# Mutating a minibinder against a VanZ-like protein

The target is a VanZ-like domain-containing protein from Chloroflexota.

Target sequence: MVHRTATALLFRRWLPLLFWMAAIFFMSNQPSEILPIYGSWDWVVKKGAHFLAYALLAVLAFRVTREGPRPYLTAFFIAVAYAISDEIHQLFVDGRHGTAVDVMIDSLGALAALWLIHRKQITTNWERNR

Starting binder: MEEPIKFLVDIAEELLEELEKELKKNKDNKKKAKFIVAVYEHGLSGIMGALALLGDKKNVKKVGDKFLKIFKKSPEYKKAYPQIKMQIEAILDI

Backbone model:
């Protein structure tokens, strides 16, 4: 039986993830002509933003998955599935192009974030057990 | 405690296990099987790309070979196998 308190705690863990997914969708829904242009740095800045956006997405997904089975795999899967969905969505936005390179960069961002979480948990456990 | 390579390989092995399980579960639903392969291929490409950037081409090949073996069971095998194999070989050239 699920109590209101347990349901509220589950909602609080999901809310940041859902918000960030909506934020990524909103930014992907903008036509390219209103996005900033950074000259010769434009490609690097935009790919860096993708890396960081999906790094954060993986962190927020891990907050949901961490008490379940295979939390790193599940968080990574969520990030990759969303990146593919975002790539498909971009095909319908003028001037935006989803590519396999974008999904790879998003995946690397997610993996980097999950690695840092994993490393920090190992370090924290060492300190607690000492 | 754990090397980044071991972390990446562990996730890749878990992904491959779940891929095989999901393809067996959905063997009669070609559309769903096609979507499953697409999601898992992109995830494994990310991991193989990370392994290649760390210089561990042995594990890129190991993960790639396991994926191709499982992929032969999918409805897209005949159409997509050459393209996916070429993608893995391109990652090995990084």
């Amino acid at each position: 039986m699920v109590h209101r308190t347990a349901t509220a705690l589950l909602f609080r863990r999901w809310l940041p993830l859902l918000f960030w997914m909506a934020a990524i969708f909103f930014m992907s829904n903008q036509p390219s002509e209103i996005l900033p242009i950074y000259g010769s740095w434009d490609w690097v800045v935009k790919k860096g933003a993708h890396f960081l956006a999906y790094a954060l997405l993986a962190v927020l997904a891990f907050r949901v998955t961490r008490e379940g089975p295979r939390p790193y795999l599940t968080a990574f899967f969520i990030a990759v599935a969303y990146a593919i969905s975002d790539e498909i969505h971009q095909l319908f936005v003028d001037g935006r192009h989803g590519t396999a390179v974008d999904v790879m960069i998003d995946s690397l961002g997610a993996l980097a974030a999950l690695w840092l979480i994993h490393r920090k948990q190992i370090t924290t456990n060492w300190e607690r057990n000492r | 405690m754990e090397e980044p390579i071991k972390f990446l390989v562990d996730i890749a092995e878990e992904l491959l296990e779940e891929l095989e399980k999901e393809l067996k579960k959905n063997k009669d639903n070609k559309k769903k099987a096609k979507f499953i392969v697409a999601v898992y291929e992109h995830g494994l490409s990310g991991i193989m790309g990370a392994l290649a950037l760390l210089g561990d081409k042995k594990n890129v090949k190991k993960v790639g070979d396991k994926f191709l073996k499982i992929f032969k069971k999918s409805p897209e095998y005949k159409k997509a196998y050459p393209q996916i194999k070429m993608q893995i070989e391109a990652i090995l050239d990084i």

Every structure and binding effect we discuss is computed, so however believable, none is a measurement.

## Methionine in place of Val39

We begin on the binder's second helix, where Val39 rests against the target's Phe77, Ala81 and Ile84. Methionine here is expected to hurt, and we keep the starting design as our incumbent, the best so far. The variant has no reliable placement on the target. Both residues are hydrophobic, so the problem may be shape: methionine is longer and more flexible.

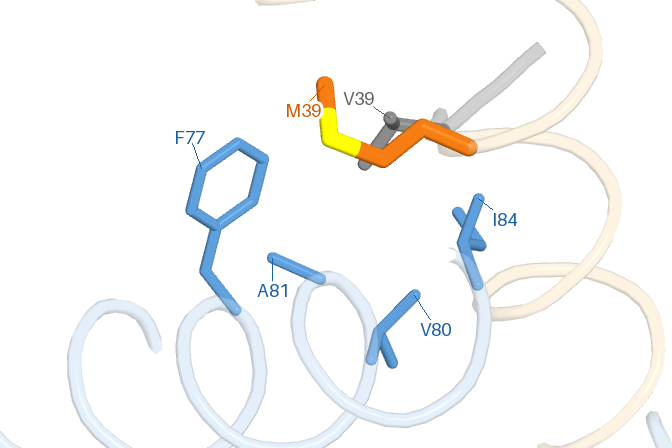
Methionine in place of Val39 near the target's Phe77, Ala81 and Ile84, with the old side chain gray, the new one orange and target residues blue. Only one of the repeated predictions is pictured each time, with dashes for its possible hydrogen bonds; a bond that most other predictions lack is treated as absent in the text.

## Methionine in place of His42

Further along that helix, His42 lies against the target's Ile84 and Val103. With methionine, the variant is expected to be a much weaker binder. Its position on the target becomes uncertain. Although those neighbors are greasy, histidine's polar atoms may supply something methionine cannot.

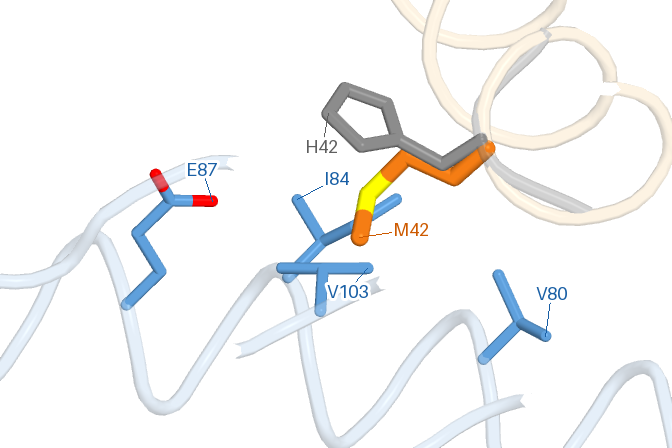
Methionine in place of His42, overlaid on the incumbent's pose, near the target's Ile84, Glu87 and Val103.

## Asparagine in place of Gly46

Gly46, also in the second helix, just grazes the target's Ser107, Leu108 and Leu111. Asparagine is predicted to weaken binding sharply, and no trustworthy complex emerges. Glycine lets helices approach closely, so an added side chain probably crowds this spot.

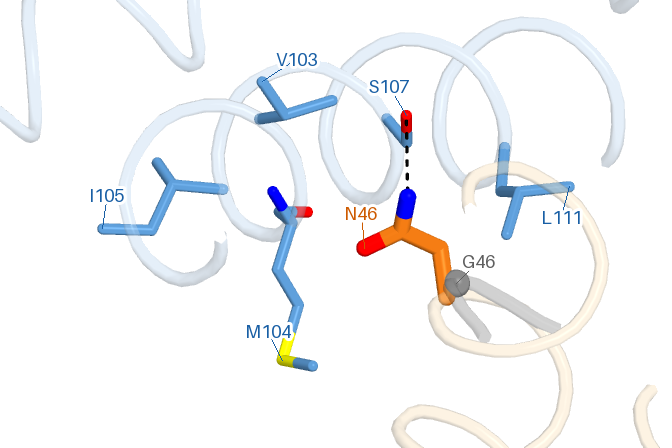
Asparagine in place of Gly46, with the target's Val103, Met104, Ser107 and Leu111.

## Isoleucine in place of His42

Now isoleucine replaces the histidine that meets the target's Ile84 and Val103. This mutation is expected to reduce affinity greatly, and the binder's placement is again unclear. Two differently shaped hydrophobic residues have fared alike, which suggests that position 42 needs some polarity.

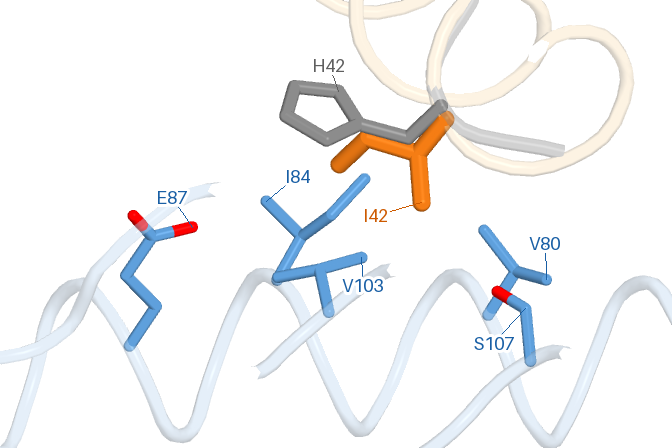
Isoleucine in place of His42, overlaid on the incumbent's pose, near the target's Ile84, Glu87 and Val103.

## Tyrosine in place of Ile47

Ile47, on the second helix, touches the target's Phe76 and Leu111. Putting tyrosine there is predicted to be very harmful. We have no dependable pose to inspect, but a large ring tipped with a hydroxyl could be both too bulky and too polar for this hydrophobic patch.

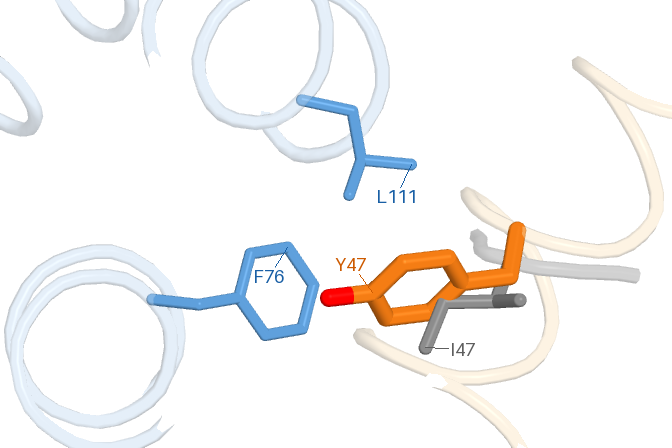
Tyrosine in place of Ile47, beside the target's Phe76 and Leu111.

## Aspartate in place of Glu14

Let's move to the binder's first helix, where Glu14 leans on the target's Leu73 and on Arg70, a loop residue. Aspartate is predicted to be harmless but no real gain, so the incumbent stays. Asp14 touches the same partners. It keeps the negative charge beside the arginine, which may be why the shorter reach matters little.

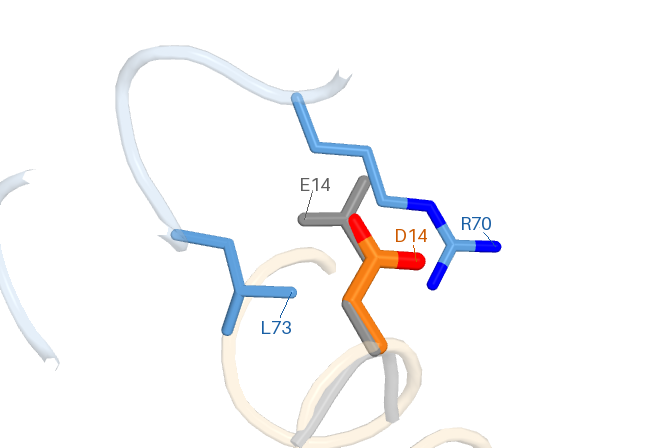
Aspartate in place of Glu14, with the target's Arg70 and Leu73.

## Tyrosine in place of Glu17

One turn along, Glu17 forms a salt bridge with the target's Arg70. Tyrosine at this position is expected to reduce affinity. The modelled complex is too uncertain to give contacts, but a neutral tyrosine cannot make a salt bridge, and that is a likely cost.

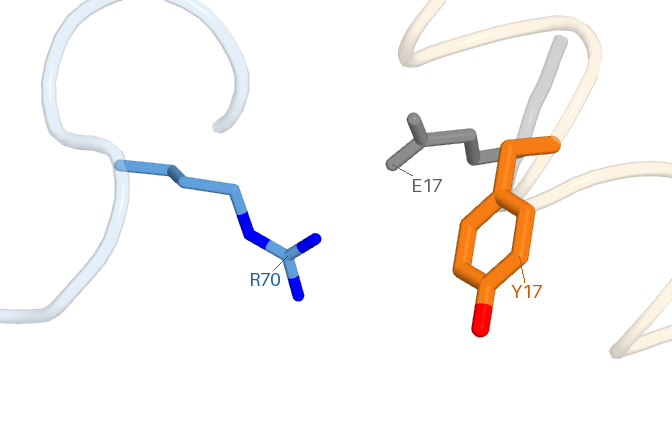
Tyrosine in place of Glu17, next to the target's Arg70.

## Proline in place of Phe7

Early in the first helix, Phe7 nestles among the target's Tyr72, Leu114, Trp115 and His118. We change it to proline, which is expected to hurt badly. The binder finds no convincing position. Losing the ring probably empties this largely aromatic pocket, and proline, lacking a backbone amide hydrogen, may also disturb the helix.

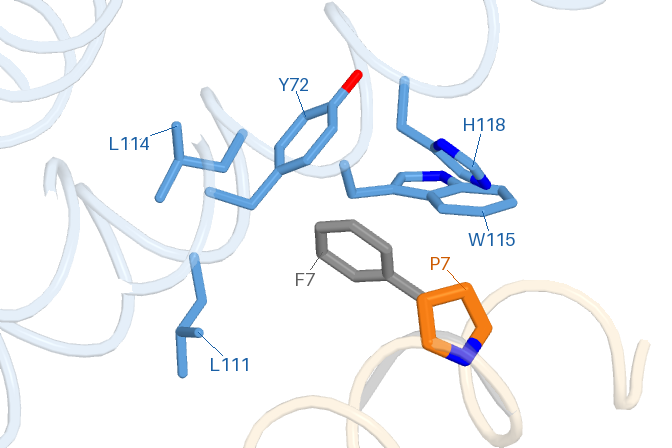
Proline in place of Phe7, overlaid on the incumbent's pose, among the target's Tyr72, Leu114, Trp115 and His118.

## Phenylalanine in place of Leu53

Back on the second helix, Leu53 makes only slight contact with the target's Leu108. The phenylalanine variant is expected to be a far weaker binder, and its docking is unreliable. Light contact need not mean spare room: the rigid ring may clash with the target or with the binder itself.

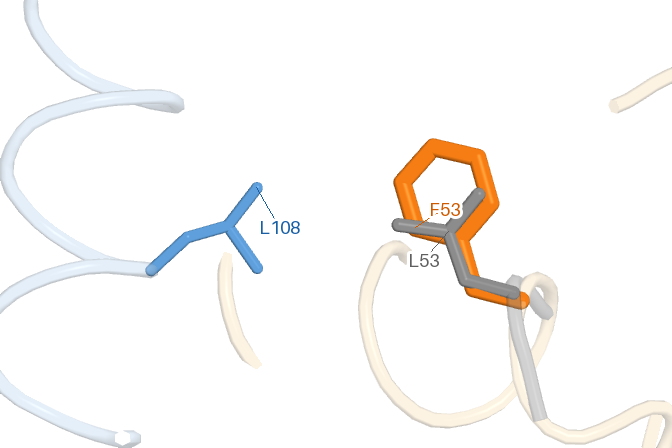
Phenylalanine in place of Leu53, near the target's Leu108.

## Leucine in place of Ile11

Ile11, in the first helix, brushes the target's Tyr72, Leu73, Phe76 and Leu111. Leucine, its isomer, is predicted to strengthen binding greatly, and this variant becomes the incumbent.

Leu11 settles firmly against Tyr72, Leu73 and Phe76. Nearby, the binder's Glu14 lets go of Leu73 and gains a hydrogen bond to Arg70 involving the backbone, while Glu18 comes to rest against that arginine. Leucine branches farther from the backbone than isoleucine, which probably puts its bulk where the target can meet it.

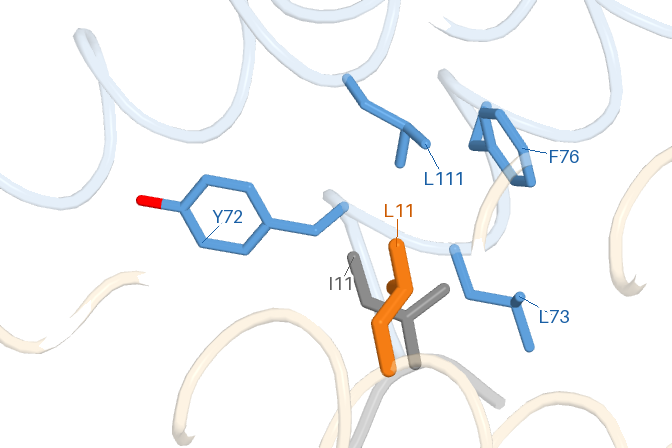
Leucine in place of Ile11, with the target's Tyr72, Leu73, Phe76 and Leu111.

## Serine in place of Met1

Met1 sits in the loop at the binder's amino terminus and has no lasting contact with the target. Serine there is expected to help, so we carry it forward alongside Leu11. Ser1 makes no consistent contact either, and the interface offers no explanation for the gain.

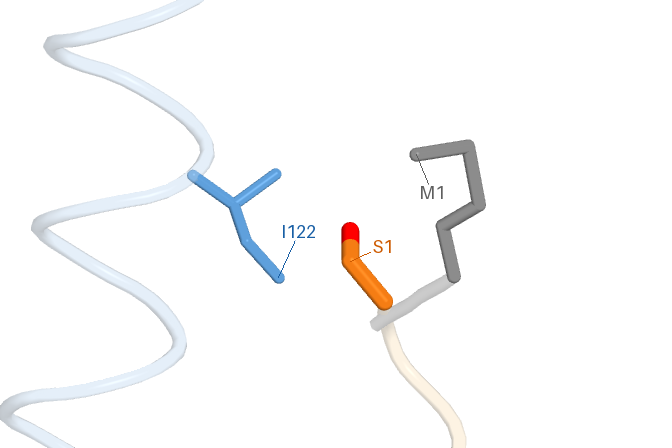
Serine in place of Met1, shown with the target's Ile122.

## Aspartate in place of Gly43

On the second helix, Gly43 lightly touches the target's Phe76 and Val80. Aspartate is predicted to weaken binding severely. Asp43 presses against Phe76, Phe77 and Val80, and the hydrogen bond between the binder's Glu14 and the target's Arg70 disappears. So more contact is not enough. Burying a charge among hydrophobic residues is probably costly, and the added bulk may shift the binder.

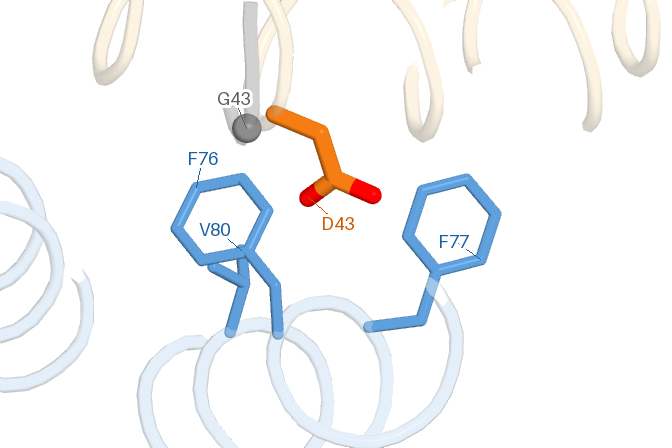
Aspartate in place of Gly43, against the target's Phe76, Phe77 and Val80.

## Methionine in place of Phe7

Next, methionine takes over from the phenylalanine held by the target's Tyr72, Leu114, Trp115 and His118. It is predicted to be highly harmful, and leaves the pose in doubt. Methionine is hydrophobic and comfortable in a helix, so together with proline it points to the flat aromatic ring as what this pocket needs.

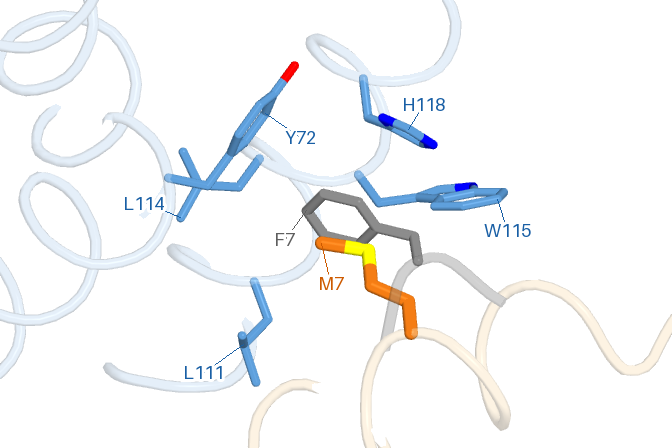
Methionine in place of Phe7, among the target's Tyr72, Leu114, Trp115 and His118.

## Valine in place of Leu11

The incumbent's Leu11 sits against the target's Tyr72, Leu73 and Phe76. Valine is expected to reduce affinity steeply. No credible arrangement of the complex results. Valine branches right beside the backbone, like the original isoleucine, and is shorter still, so it probably cannot reach those partners.

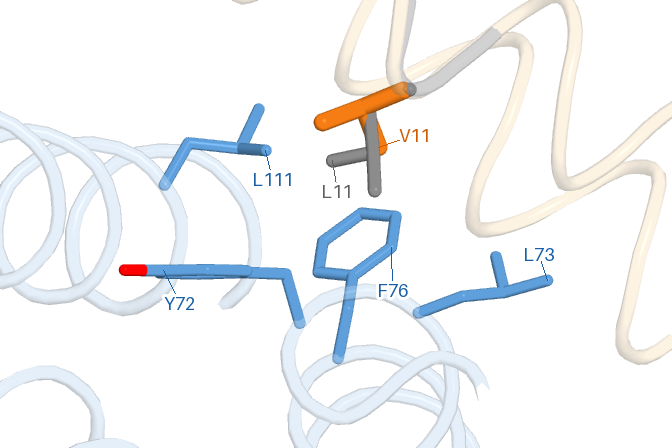
Valine in place of Leu11, overlaid on the incumbent's pose, near the target's Tyr72, Leu73 and Phe76.

## Phenylalanine in place of Leu11

What about phenylalanine for the same leucine, facing the target's Tyr72, Leu73 and Phe76? This variant is expected to be a weaker binder than the incumbent, so leucine stays.

Phe11 keeps those partners and also reaches Leu111 and Leu114. The binder's Glu14 trades its hydrogen bond to Arg70 for a salt bridge and regains Leu73, and its Leu15 meets Phe76. On the second helix, however, Ile47 loses the target's Phe76, and Leu53 loses Leu108. The ring may overfill the site and lever that helix away.

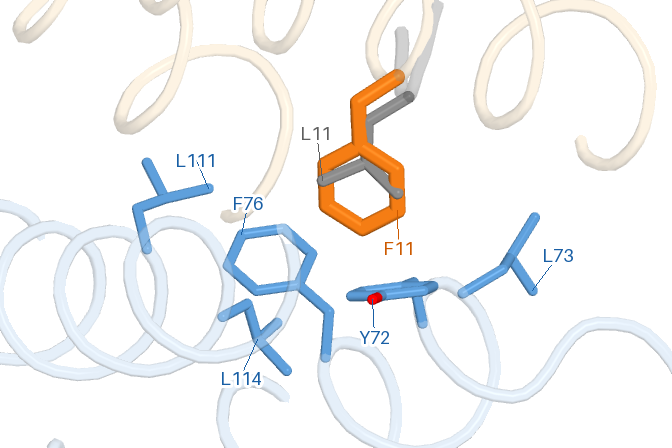
Phenylalanine in place of Leu11, with the target's Tyr72, Leu73, Phe76, Leu111 and Leu114.

## Alanine in place of Leu15

In the incumbent, Leu15 on the first helix touches the target's Leu73. Trimming it to alanine is expected to enhance affinity, and we have a new incumbent. Ala15 contacts the target's Phe77 instead. A small side chain that favors helices may let the two surfaces sit closer here.

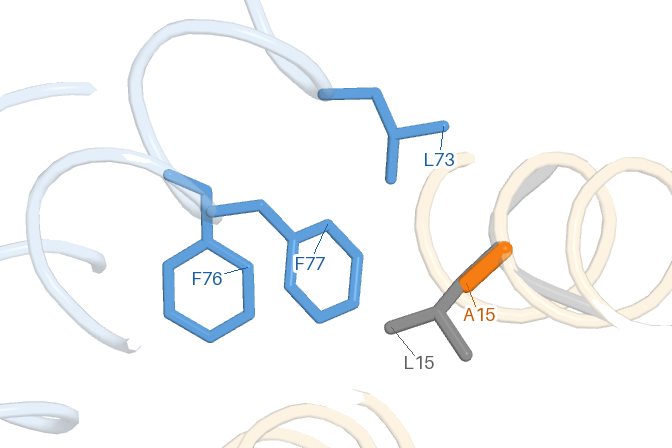
Alanine in place of Leu15, with the target's Leu73, Phe76 and Phe77.

## Asparagine in place of His42

We return to His42, beside the target's Ile84 and Val103, and try asparagine. The mutation is expected to leave affinity about the same, and the incumbent stands.

Asn42 keeps both contacts, while elsewhere the binder's Lys21 comes near the target's similarly charged Arg70. Asparagine can mimic some of histidine's hydrogen bonding, as methionine and isoleucine cannot. That fits a preference for polarity, though the contacts reveal no specific polar partner.

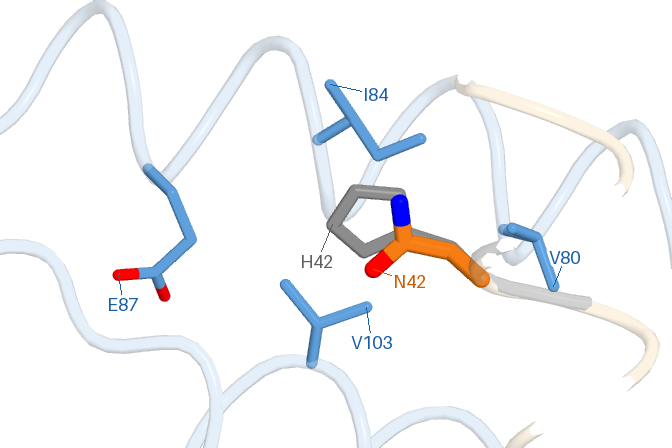
Asparagine in place of His42, near the target's Val80, Ile84, Glu87 and Val103.

## The resulting design

Our best design carries serine in place of Met1, leucine in place of Ile11 and alanine in place of Leu15. It is expected to be a much stronger binder than the starting design, and its interface is modelled with confidence.

Final sequence: SEEPIKFLVDLAEEALEELEKELKKNKDNKKKAKFIVAVYEHGLSGIMGALALLGDKKNVKKVGDKFLKIFKKSPEYKKAYPQIKMQIEAILDI

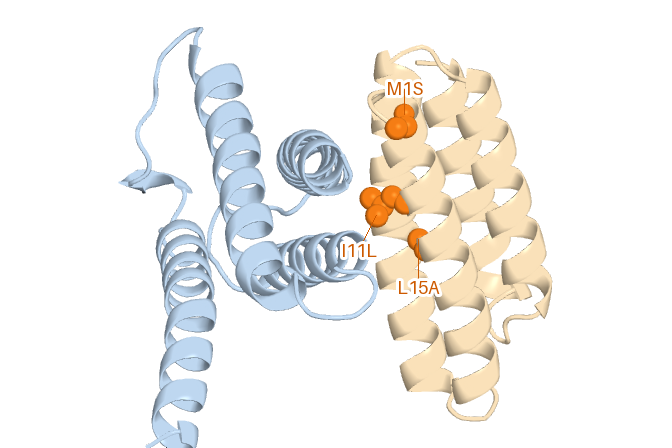
The whole final complex, with the target pale blue, the binder pale orange and the side chains that differ from the start as orange spheres.

## What this target wants

The predictions favor two helices fitted closely to a mostly hydrophobic, helical surface. On the binder's first helix, they favor an aromatic ring at position 7, among the target's Tyr72, Leu114, Trp115 and His118. Position 11 does best with leucine against Tyr72, Leu73 and Phe76, and position 15 with a small alanine against Phe77. The binder's Pro4 and Leu8 add contacts with Trp115 and Leu111, though neither was varied.

Beside the target's Arg70, the predictions favor acidic residues: Glu17 and Glu18 form salt bridges, and position 14 accepts glutamate or aspartate. Serine is preferred to methionine at the binder's first position, for reasons unknown.

On the second helix, they favor keeping the aliphatic Val39, Ile47 and Leu53, which meet the target's Phe77 and Ile84, Phe76 and Leu111, and Leu108, respectively. The untested Tyr40 also touches Phe77. Position 42 suits a polar histidine or asparagine, and positions 43 and 46 suit glycine.

The predictions argue against losing the ring at 7 or the charge at 17, making 42 hydrophobic, crowding the glycines with polar or charged groups, and enlarging side chains simply to add contact.